User: How can a nanobody grip a surface where greasy side chains lie among polar groups and exposed backbone, which give up water only at a cost? My target comes from an S8 family serine peptidase of Enterobacteriaceae.

Target: MKIITLFMIFFLTSCTTHNEQKTYENTERVIVTYSEGSKSIILADASRAGLPVVYEMNNMNIVVLSIPEKNVEQVIKRLESLDGVLGVQKDRKEVSLQ

Starting nanobody: QVQLVESGGGLVQAGGSLRLSCAASGRTSGIYIMGWFRQAPGKERESVAAINIETGKTHYADSVKGRFTISRDNSKNTVYLQMNSLKPEDTAVYYCAANDLYYDGDRPVSQYWGQGTQVTVSS

Modelled complex:
Amino acid sequence: MKIITLFMIFFLTSCTTHNEQKTYENTERVIVTYSEGSKSIILADASRAGLPVVYEMNNMNIVVLSIPEKNVEQVIKRLESLDGVLGVQKDRKEVSLQ
Amino acid sequence: QVQLVESGGGLVQAGGSLRLSCAASGRTSGIYIMGWFRQAPGKERESVAAINIETGKTHYADSVKGRFTISRDNSKNTVYLQMNSLKPEDTAVYYCAANDLYYDGDRPVSQYWGQGTQVTVSS
């Protein structure tokens, strides 16, 4: 009786752990530099487009977004057009290319 | 290391003009944004103008829009601030700053600052 209840809990968690087994699209991180007071514009756009915020540097007015690689260029162009965005750069984590 | 050197500050009458320069030297290949900040006595440092070195996109504080112009000369790693129609409230120390895409541990961007140049506008 108590064991059956435990089984049901495990069963439910297995059924609800979601679609994370799926093949993830490759993503690219982009650095968005914004003018003072414009952070909310970038965050609203990212939320609407389902783009995770993966890093913030508020003292430098930077947010880093994760974007599906297949449409990263289109998203960069859209972000660059937002009011208060100074620039959008790909996050290149290369210490050495040699 | 990146070094920023401001020049062009001084004393000017209200209604006059000054041109500030900021020259970047050292490892400059990762710099993508340069800009100007100012701090008046007893006030917080505030953004004045910024330029994206790669695209030329600019931004201005509302208090200087139409009077100040930021520009770049990428061949000299230098940005300029042309300040026209100066007012006594523009009196401040003006600082150059640069954002650099150099990876440094967990940070995607580093920021460098100049030592500042005094601008004094007399009425």
């Amino acid at each position: 009786m108590k064991i059956i209840t435990l089984f049901m809990i495990f069963f439910l968690t297995s059924c609800t752990t979601h679609n994370e087994q799926k093949t993830y699209e490759n993503t690219e991180r982009v650095i968005v530099t914004y003018s003072e007071g414009s952070k909310s514009i970038i965050l609203a756009d990212a939320s609407r487009a389902g783009l995770p915020v993966v890093y913030e540097m508020n003292n430098m007015n930077i947010v880093v977004l994760s974007i599906p690689e297949k449409n990263v260029e289109q998203v960069i162009k859209r972000l660059e057009s937002l009011d208060g965005v100074l620039g959008v750069q790909k996050d290149r984590k290369e210490v050495s290319l040699q | 290391q990146v070094q920023l050197v401001e020049s062009g500050g001084g004393l000017v009458q209200a209604g006059g003009s000054l041109r500030l320069s900021c020259a970047a030297s050292g490892r400059t290949s990762g710099i993508y944004i340069m800009g100007w900040f100012r701090q008046a006595p007893g006030k917080e440092r505030e953004s004045v103008a910024a330029i994206n070195i790669e695209t030329g996109k600019t931004h201005y504080a509302d208090s200087v829009k139409g009077r100040f112009t930021i520009s770049r000369d990428n061949s000299k790693n230098t940005v300029y601030l042309q300040m026209n129609s100066l007012k006594p409230e523009d009196t401040a120390v003006y600082y150059c700053a640069a954002n650099d895409l150099y990876y440094d541990g967990d940070r995607p961007v580093s920021q460098y600052w100049g030592q500042g140049t005094q601008v004094t506008v007399s009425s």

Advisor: It has to cover the nonpolar patches while offering partners to the polar groups it buries. All structures and effects here are computed by comparing predicted interfaces, and none is measured. Numbering runs sequentially along each chain, not by an antibody scheme. Each trial changes the template, meaning the best design so far.

User: Changing I to T at position 33 and Q to M at 111 would impair recognition. True?

Advisor: True, predicted recognition falls sharply. In the template, I33 of CDR1 rests on target T33 and L86, and Q111 of CDR3 on target M60. The variant has no reliable pose, so neither change can be singled out.

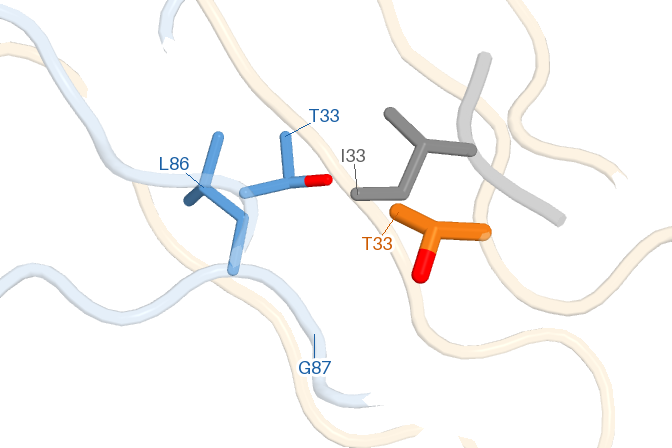
I to T at binder position 33 beside target T33, L86 and G87, with the old side chain gray, the new orange and target residues blue. Dashes in these pictures mark polar contacts in a single prediction; the text follows the consensus of the predictions, so the two can differ.

User: What would you anticipate from Y to I at position 103 with S to N at 110?

Advisor: Essentially no change in predicted binding, so the template stays. In CDR3, residue 103 trades target V95 for R92, while 110 only grazes target M60 either way. The ring seems dispensable.

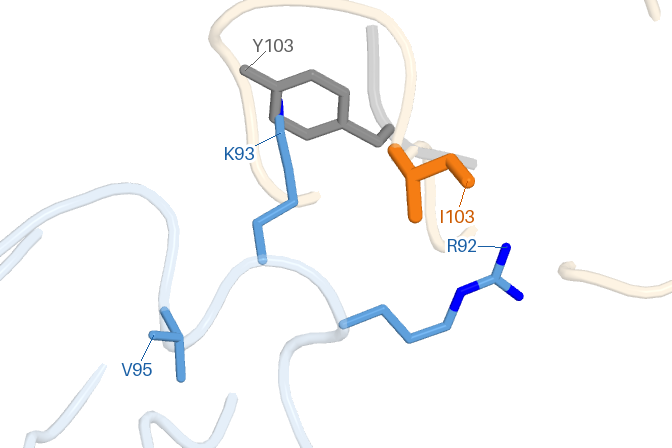
Y to I at position 103, near target R92, K93 and V95.

User: Would K to F at position 57 with P to V at 108 be a gain or a loss?

Advisor: A large predicted loss, with no dependable pose. K57 in CDR2 hydrogen bonds to the backbone of target E80 and V85, which a phenyl ring cannot do. P108 in CDR3 nestles against target I31, Y55, M57 and V64. Either loss could matter.

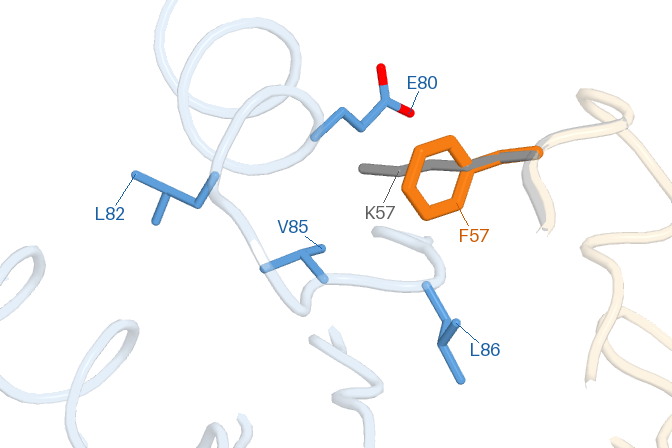
K to F at position 57, overlaid on the template's pose, near target E80, L82, V85 and L86.

User: Is the binder improved by L to F at position 101 with P to I at 108?

Advisor: It appears not; modelled binding worsens greatly. The pose shifts, CDR3 residue 101 moves from target Q89 to I31, and I108 keeps no stable contact. Proline may shape this loop, though neither of its replacements is tested alone.

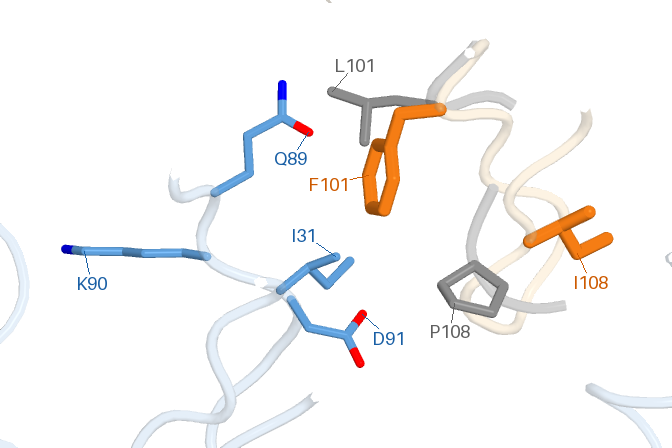
P to I at 108 and L to F at 101, with the old binder on the new pose, near target I31, Q89, K90 and D91.

User: Is L to Q at position 101 with Q to M at 111 worth synthesizing for tighter binding?

Advisor: No, it is predicted to bind far worse. L101 lies against target Q89 and Q111 against target M60, but the variant finds no convincing pose. Both trials with methionine at 111 fare badly, which is suggestive without isolating it.

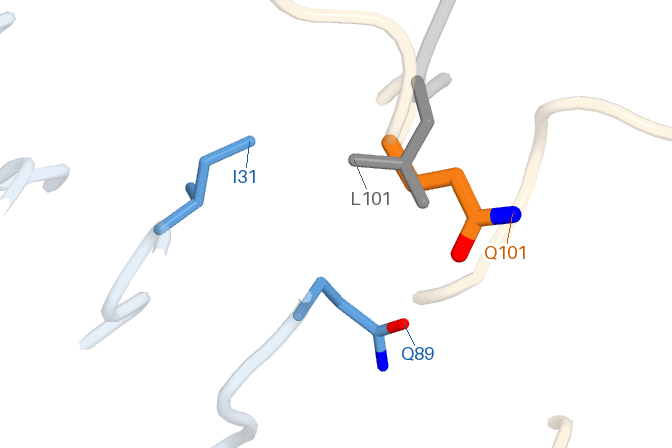
L to Q at position 101, overlaid on the template's pose, near target I31 and Q89.

User: If N to Y at position 52 were adopted, would it be worth keeping?

Advisor: No, predicted binding declines steeply. N52 in CDR2 hydrogen bonds to the backbone of target L86, and with tyrosine no reliable pose emerges. The large ring probably cannot fit where the short amide reaches the main chain.

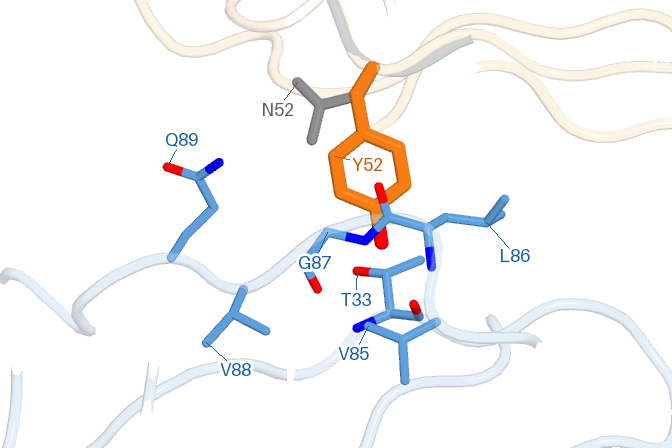
N to Y at position 52, overlaid on the template's pose, near target T33 and V85 through Q89.

User: Y to R at position 103 with D to E at 104 would impair recognition. True?

Advisor: Not true; predicted recognition improves, and both changes enter the template. Residue 103 leaves target V95 and brushes D91, residue 104 has no lasting contact either way, and binder H59 loses target L86. Attraction between arginine and aspartate may help, but these contacts hardly explain the gain.

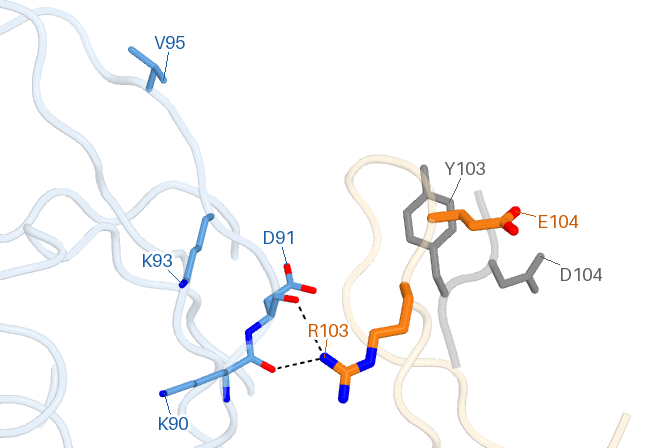
Y to R at 103 and D to E at 104, near target K90, D91, K93 and V95.

User: What would you expect from K to W at position 57 with V to M at 109?

Advisor: A severe predicted decline, without a trustworthy pose. K57 bonds to the backbone of target V85, and V109 in CDR3 fits among target I31, M60 and I62. Either larger side chain could crowd its site.

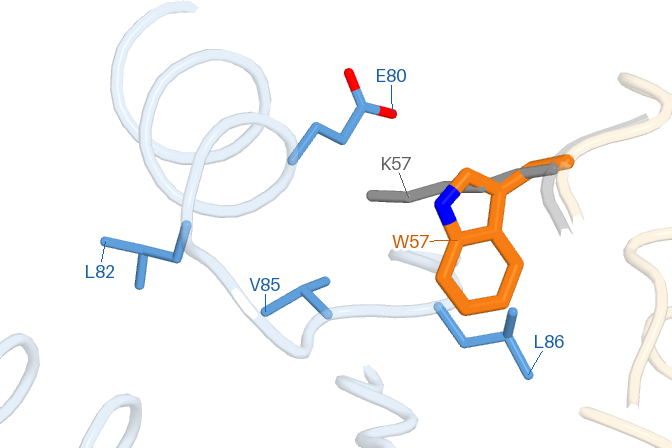
K to W at position 57, overlaid on the template's pose, near target E80, L82, V85 and L86.

User: H to L at position 59 with R to P at 103: gain or loss?

Advisor: A large predicted loss. In CDR2, residue 59 keeps target S35 and adds L86, while 103 moves from target D91 to K93. Binder Y32 loses its hydrogen bond to target T33, and P108 leaves target I31. Proline may distort CDR3, but the leucine could also contribute.

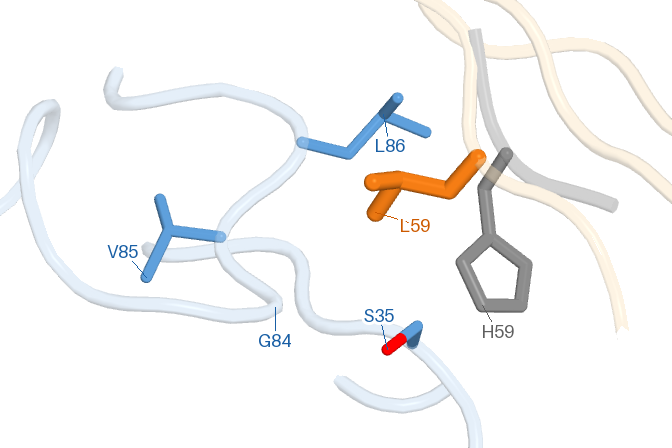
H to L at position 59, near target S35, G84, V85 and L86.

User: Does N to K at position 99 improve the binder?

Advisor: It appears so in the predictions, and lysine joins the template. This CDR3 asparagine only skims target T33 and M60. Lysine lies against both, reaches target I62 and hydrogen bonds to the M60 backbone. Its slender chain and polar tip seem to suit this mixed patch.

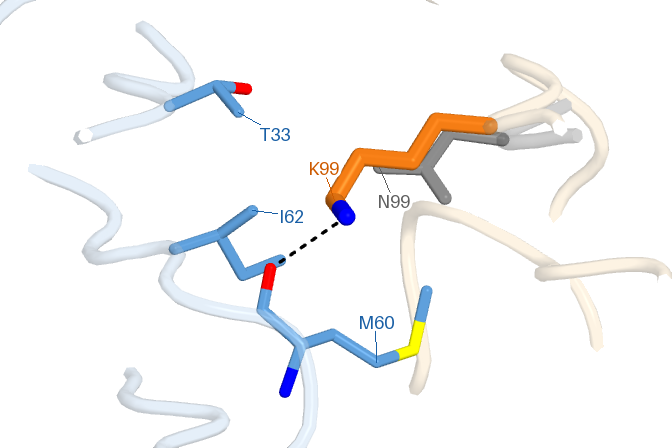
N to K at position 99, near target T33, M60 and I62.

User: Is H to Y at position 59 worth making?

Advisor: Probably not; predicted binding looks unchanged, so histidine stays. Both rings lean on target S35, and the larger one adds no contact.

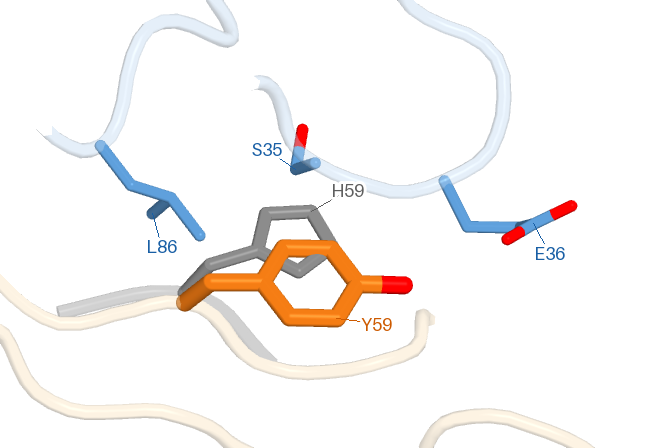
H to Y at position 59, near target S35, E36 and L86.

User: Would Y to L at position 32 be worth keeping?

Advisor: No, modelled binding drops sharply. Y32 in CDR1 hydrogen bonds to target T33 and rests on Q89, whereas leucine merely grazes target G87 and Q89. The pose shifts, and despite some new CDR3 contacts, binder E54 loses its bond to target Q89. The ring and hydroxyl likely help orient the binder.

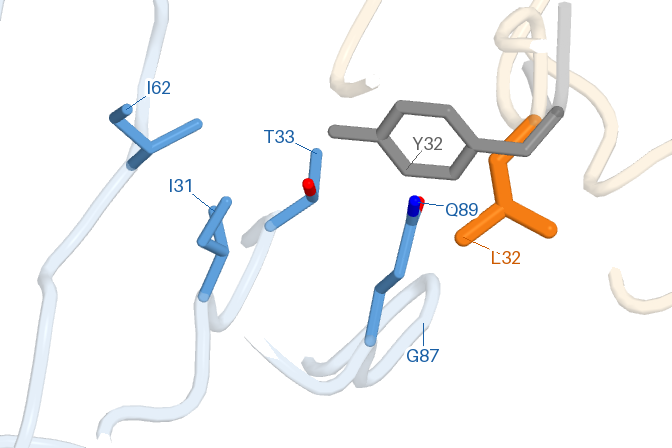
Y to L at position 32, near target I31, T33, I62, G87 and Q89.

User: Y to W at position 32 with V to L at 109 would impair recognition. True?

Advisor: True, predicted recognition is impaired. Tryptophan keeps target Q89 but lacks the bond to T33, while leucine adds target M57 to valine's contacts. The pose shifts, with R103 gaining contacts and binder E54 and L101 leaving target Q89. The missing hydroxyl may again matter, though it is not isolated.

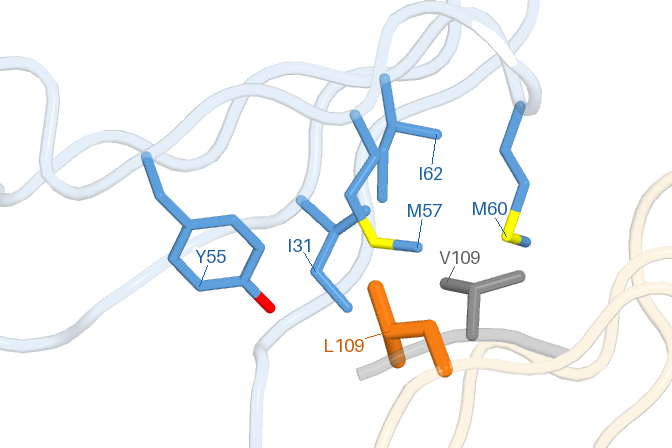
V to L at position 109, near target I31, Y55, M57, M60 and I62.

User: What do you anticipate from K to W at position 99 with S to Y at 110?

Advisor: A steep predicted decline. Residue 99 abandons target T33, M60 and I62 to bond with Q89, and 110 goes from skimming target M60 to skimming T33 and I62. The binder shifts, bringing its framework against target N59 and M60 and breaking the hydrogen bonds of Y32 and E54. The added bulk probably cannot fit the earlier pose.

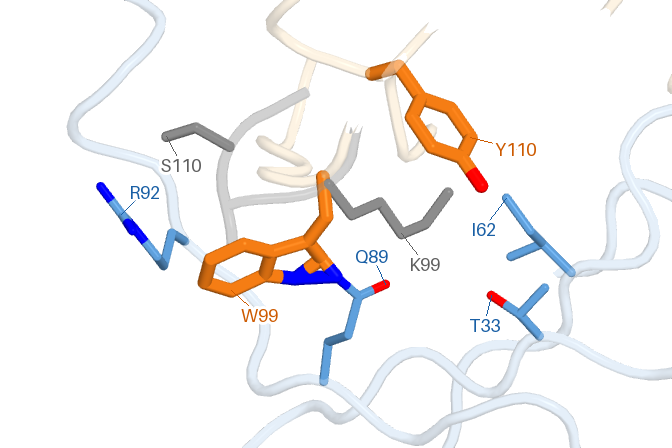
K to W at 99 and S to Y at 110, with the old binder on the new pose, near target T33, I62, Q89 and R92.

User: Is G to S at position 105 with R to P at 107 a gain or a loss?

Advisor: A predicted gain, and both carry forward. Glycine has no stable contact, but serine's backbone bonds to target R92, and proline keeps arginine's contact with target M57. R103 exchanges a salt bridge with target D91 for bonds to the K90 and D91 backbone, while V109 leaves target M60. Together the changes may stiffen CDR3 in a useful shape.

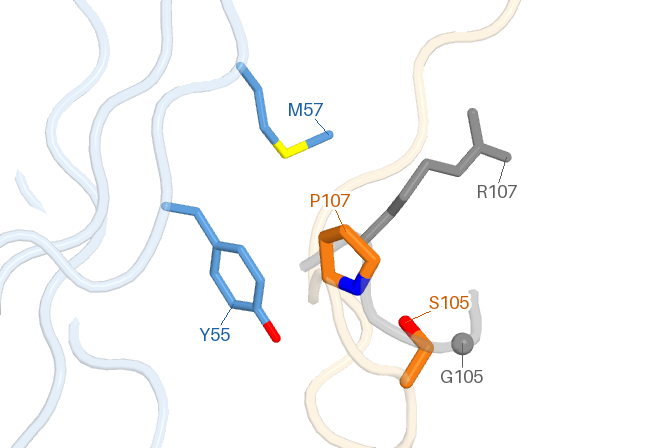
R to P at 107 and G to S at 105, with target Y55 and M57.

User: Is the binder improved by K to N at position 99 with R to Y at 103?

Advisor: It appears not; predicted binding is far worse. Asparagine only brushes lysine's partners. Tyrosine rests on target D91 and R92 without arginine's hydrogen bonds, and S105 loses its bond to target R92. These reversions fit the earlier gains at both positions.

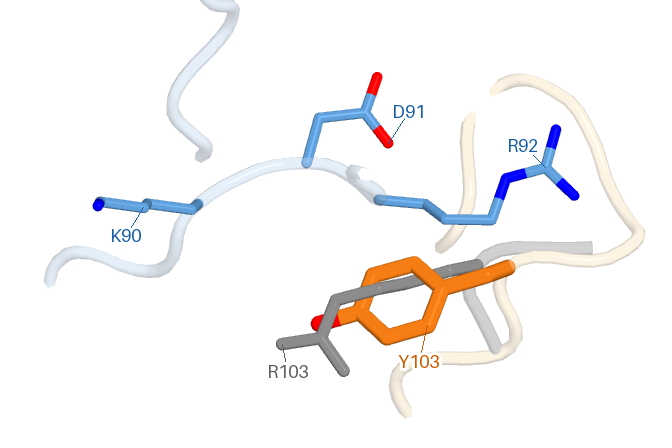
R to Y at position 103, near target K90, D91 and R92.

User: Is K to Y at position 99 with V to M at 109 worth synthesizing?

Advisor: No, it is expected to bind much worse. Tyrosine keeps target T33 and the bond to M60 but loses I62. Methionine swaps target I31 for M60, and R103 loses its bonds to target D91 and R92. Either change may displace the loop.

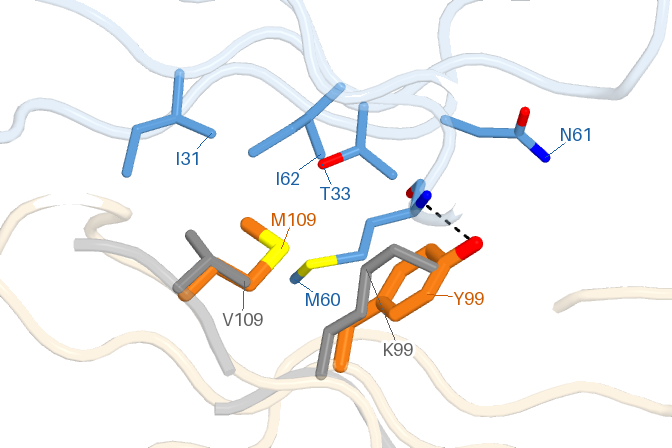
K to Y at 99 and V to M at 109, near target I31, T33, M60, N61 and I62.

User: Which design comes out best, and what does this target want?

Advisor: The best carries K99, R103, E104, S105 and P107. Its modelled interface is confident, and it is predicted to bind far better than the start.

Final nanobody: QVQLVESGGGLVQAGGSLRLSCAASGRTSGIYIMGWFRQAPGKERESVAAINIETGKTHYADSVKGRFTISRDNSKNTVYLQMNSLKPEDTAVYYCAAKDLYRESDPPVSQYWGQGTQVTVSS

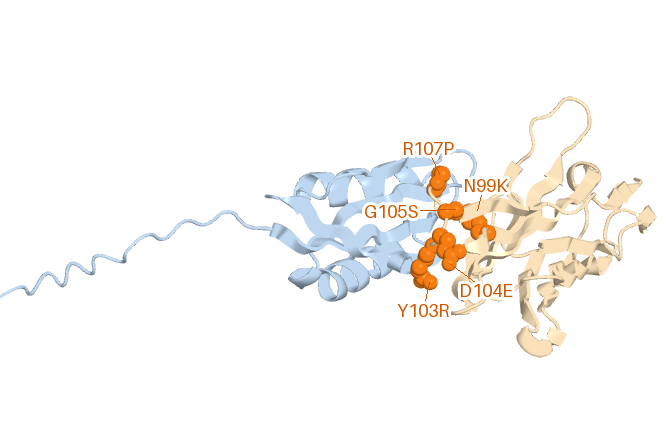
The final complex, with the target pale blue, the binder pale orange and changed side chains as orange spheres.

The predictions favor polar side chains that reach the target's backbone: a slender lysine at binder position 99 for target M60, a small asparagine at 52 for target L86, and tentatively K57 for target V85 and R103 for target K90 and D91. Position 32 favors tyrosine, whose hydroxyl can meet target T33.

In CDR3, they favor the S105 and P107 pair, with D106 forming a salt bridge to target R29 and compact P108 and V109 covering target I31. Position 59 tolerates either histidine or tyrosine. They disfavor tyrosine at 52 and leucine at 32 and, on the weaker evidence of paired changes, aromatic rings at 57 or 99, replacing P108, enlarging V109 and methionine at 111.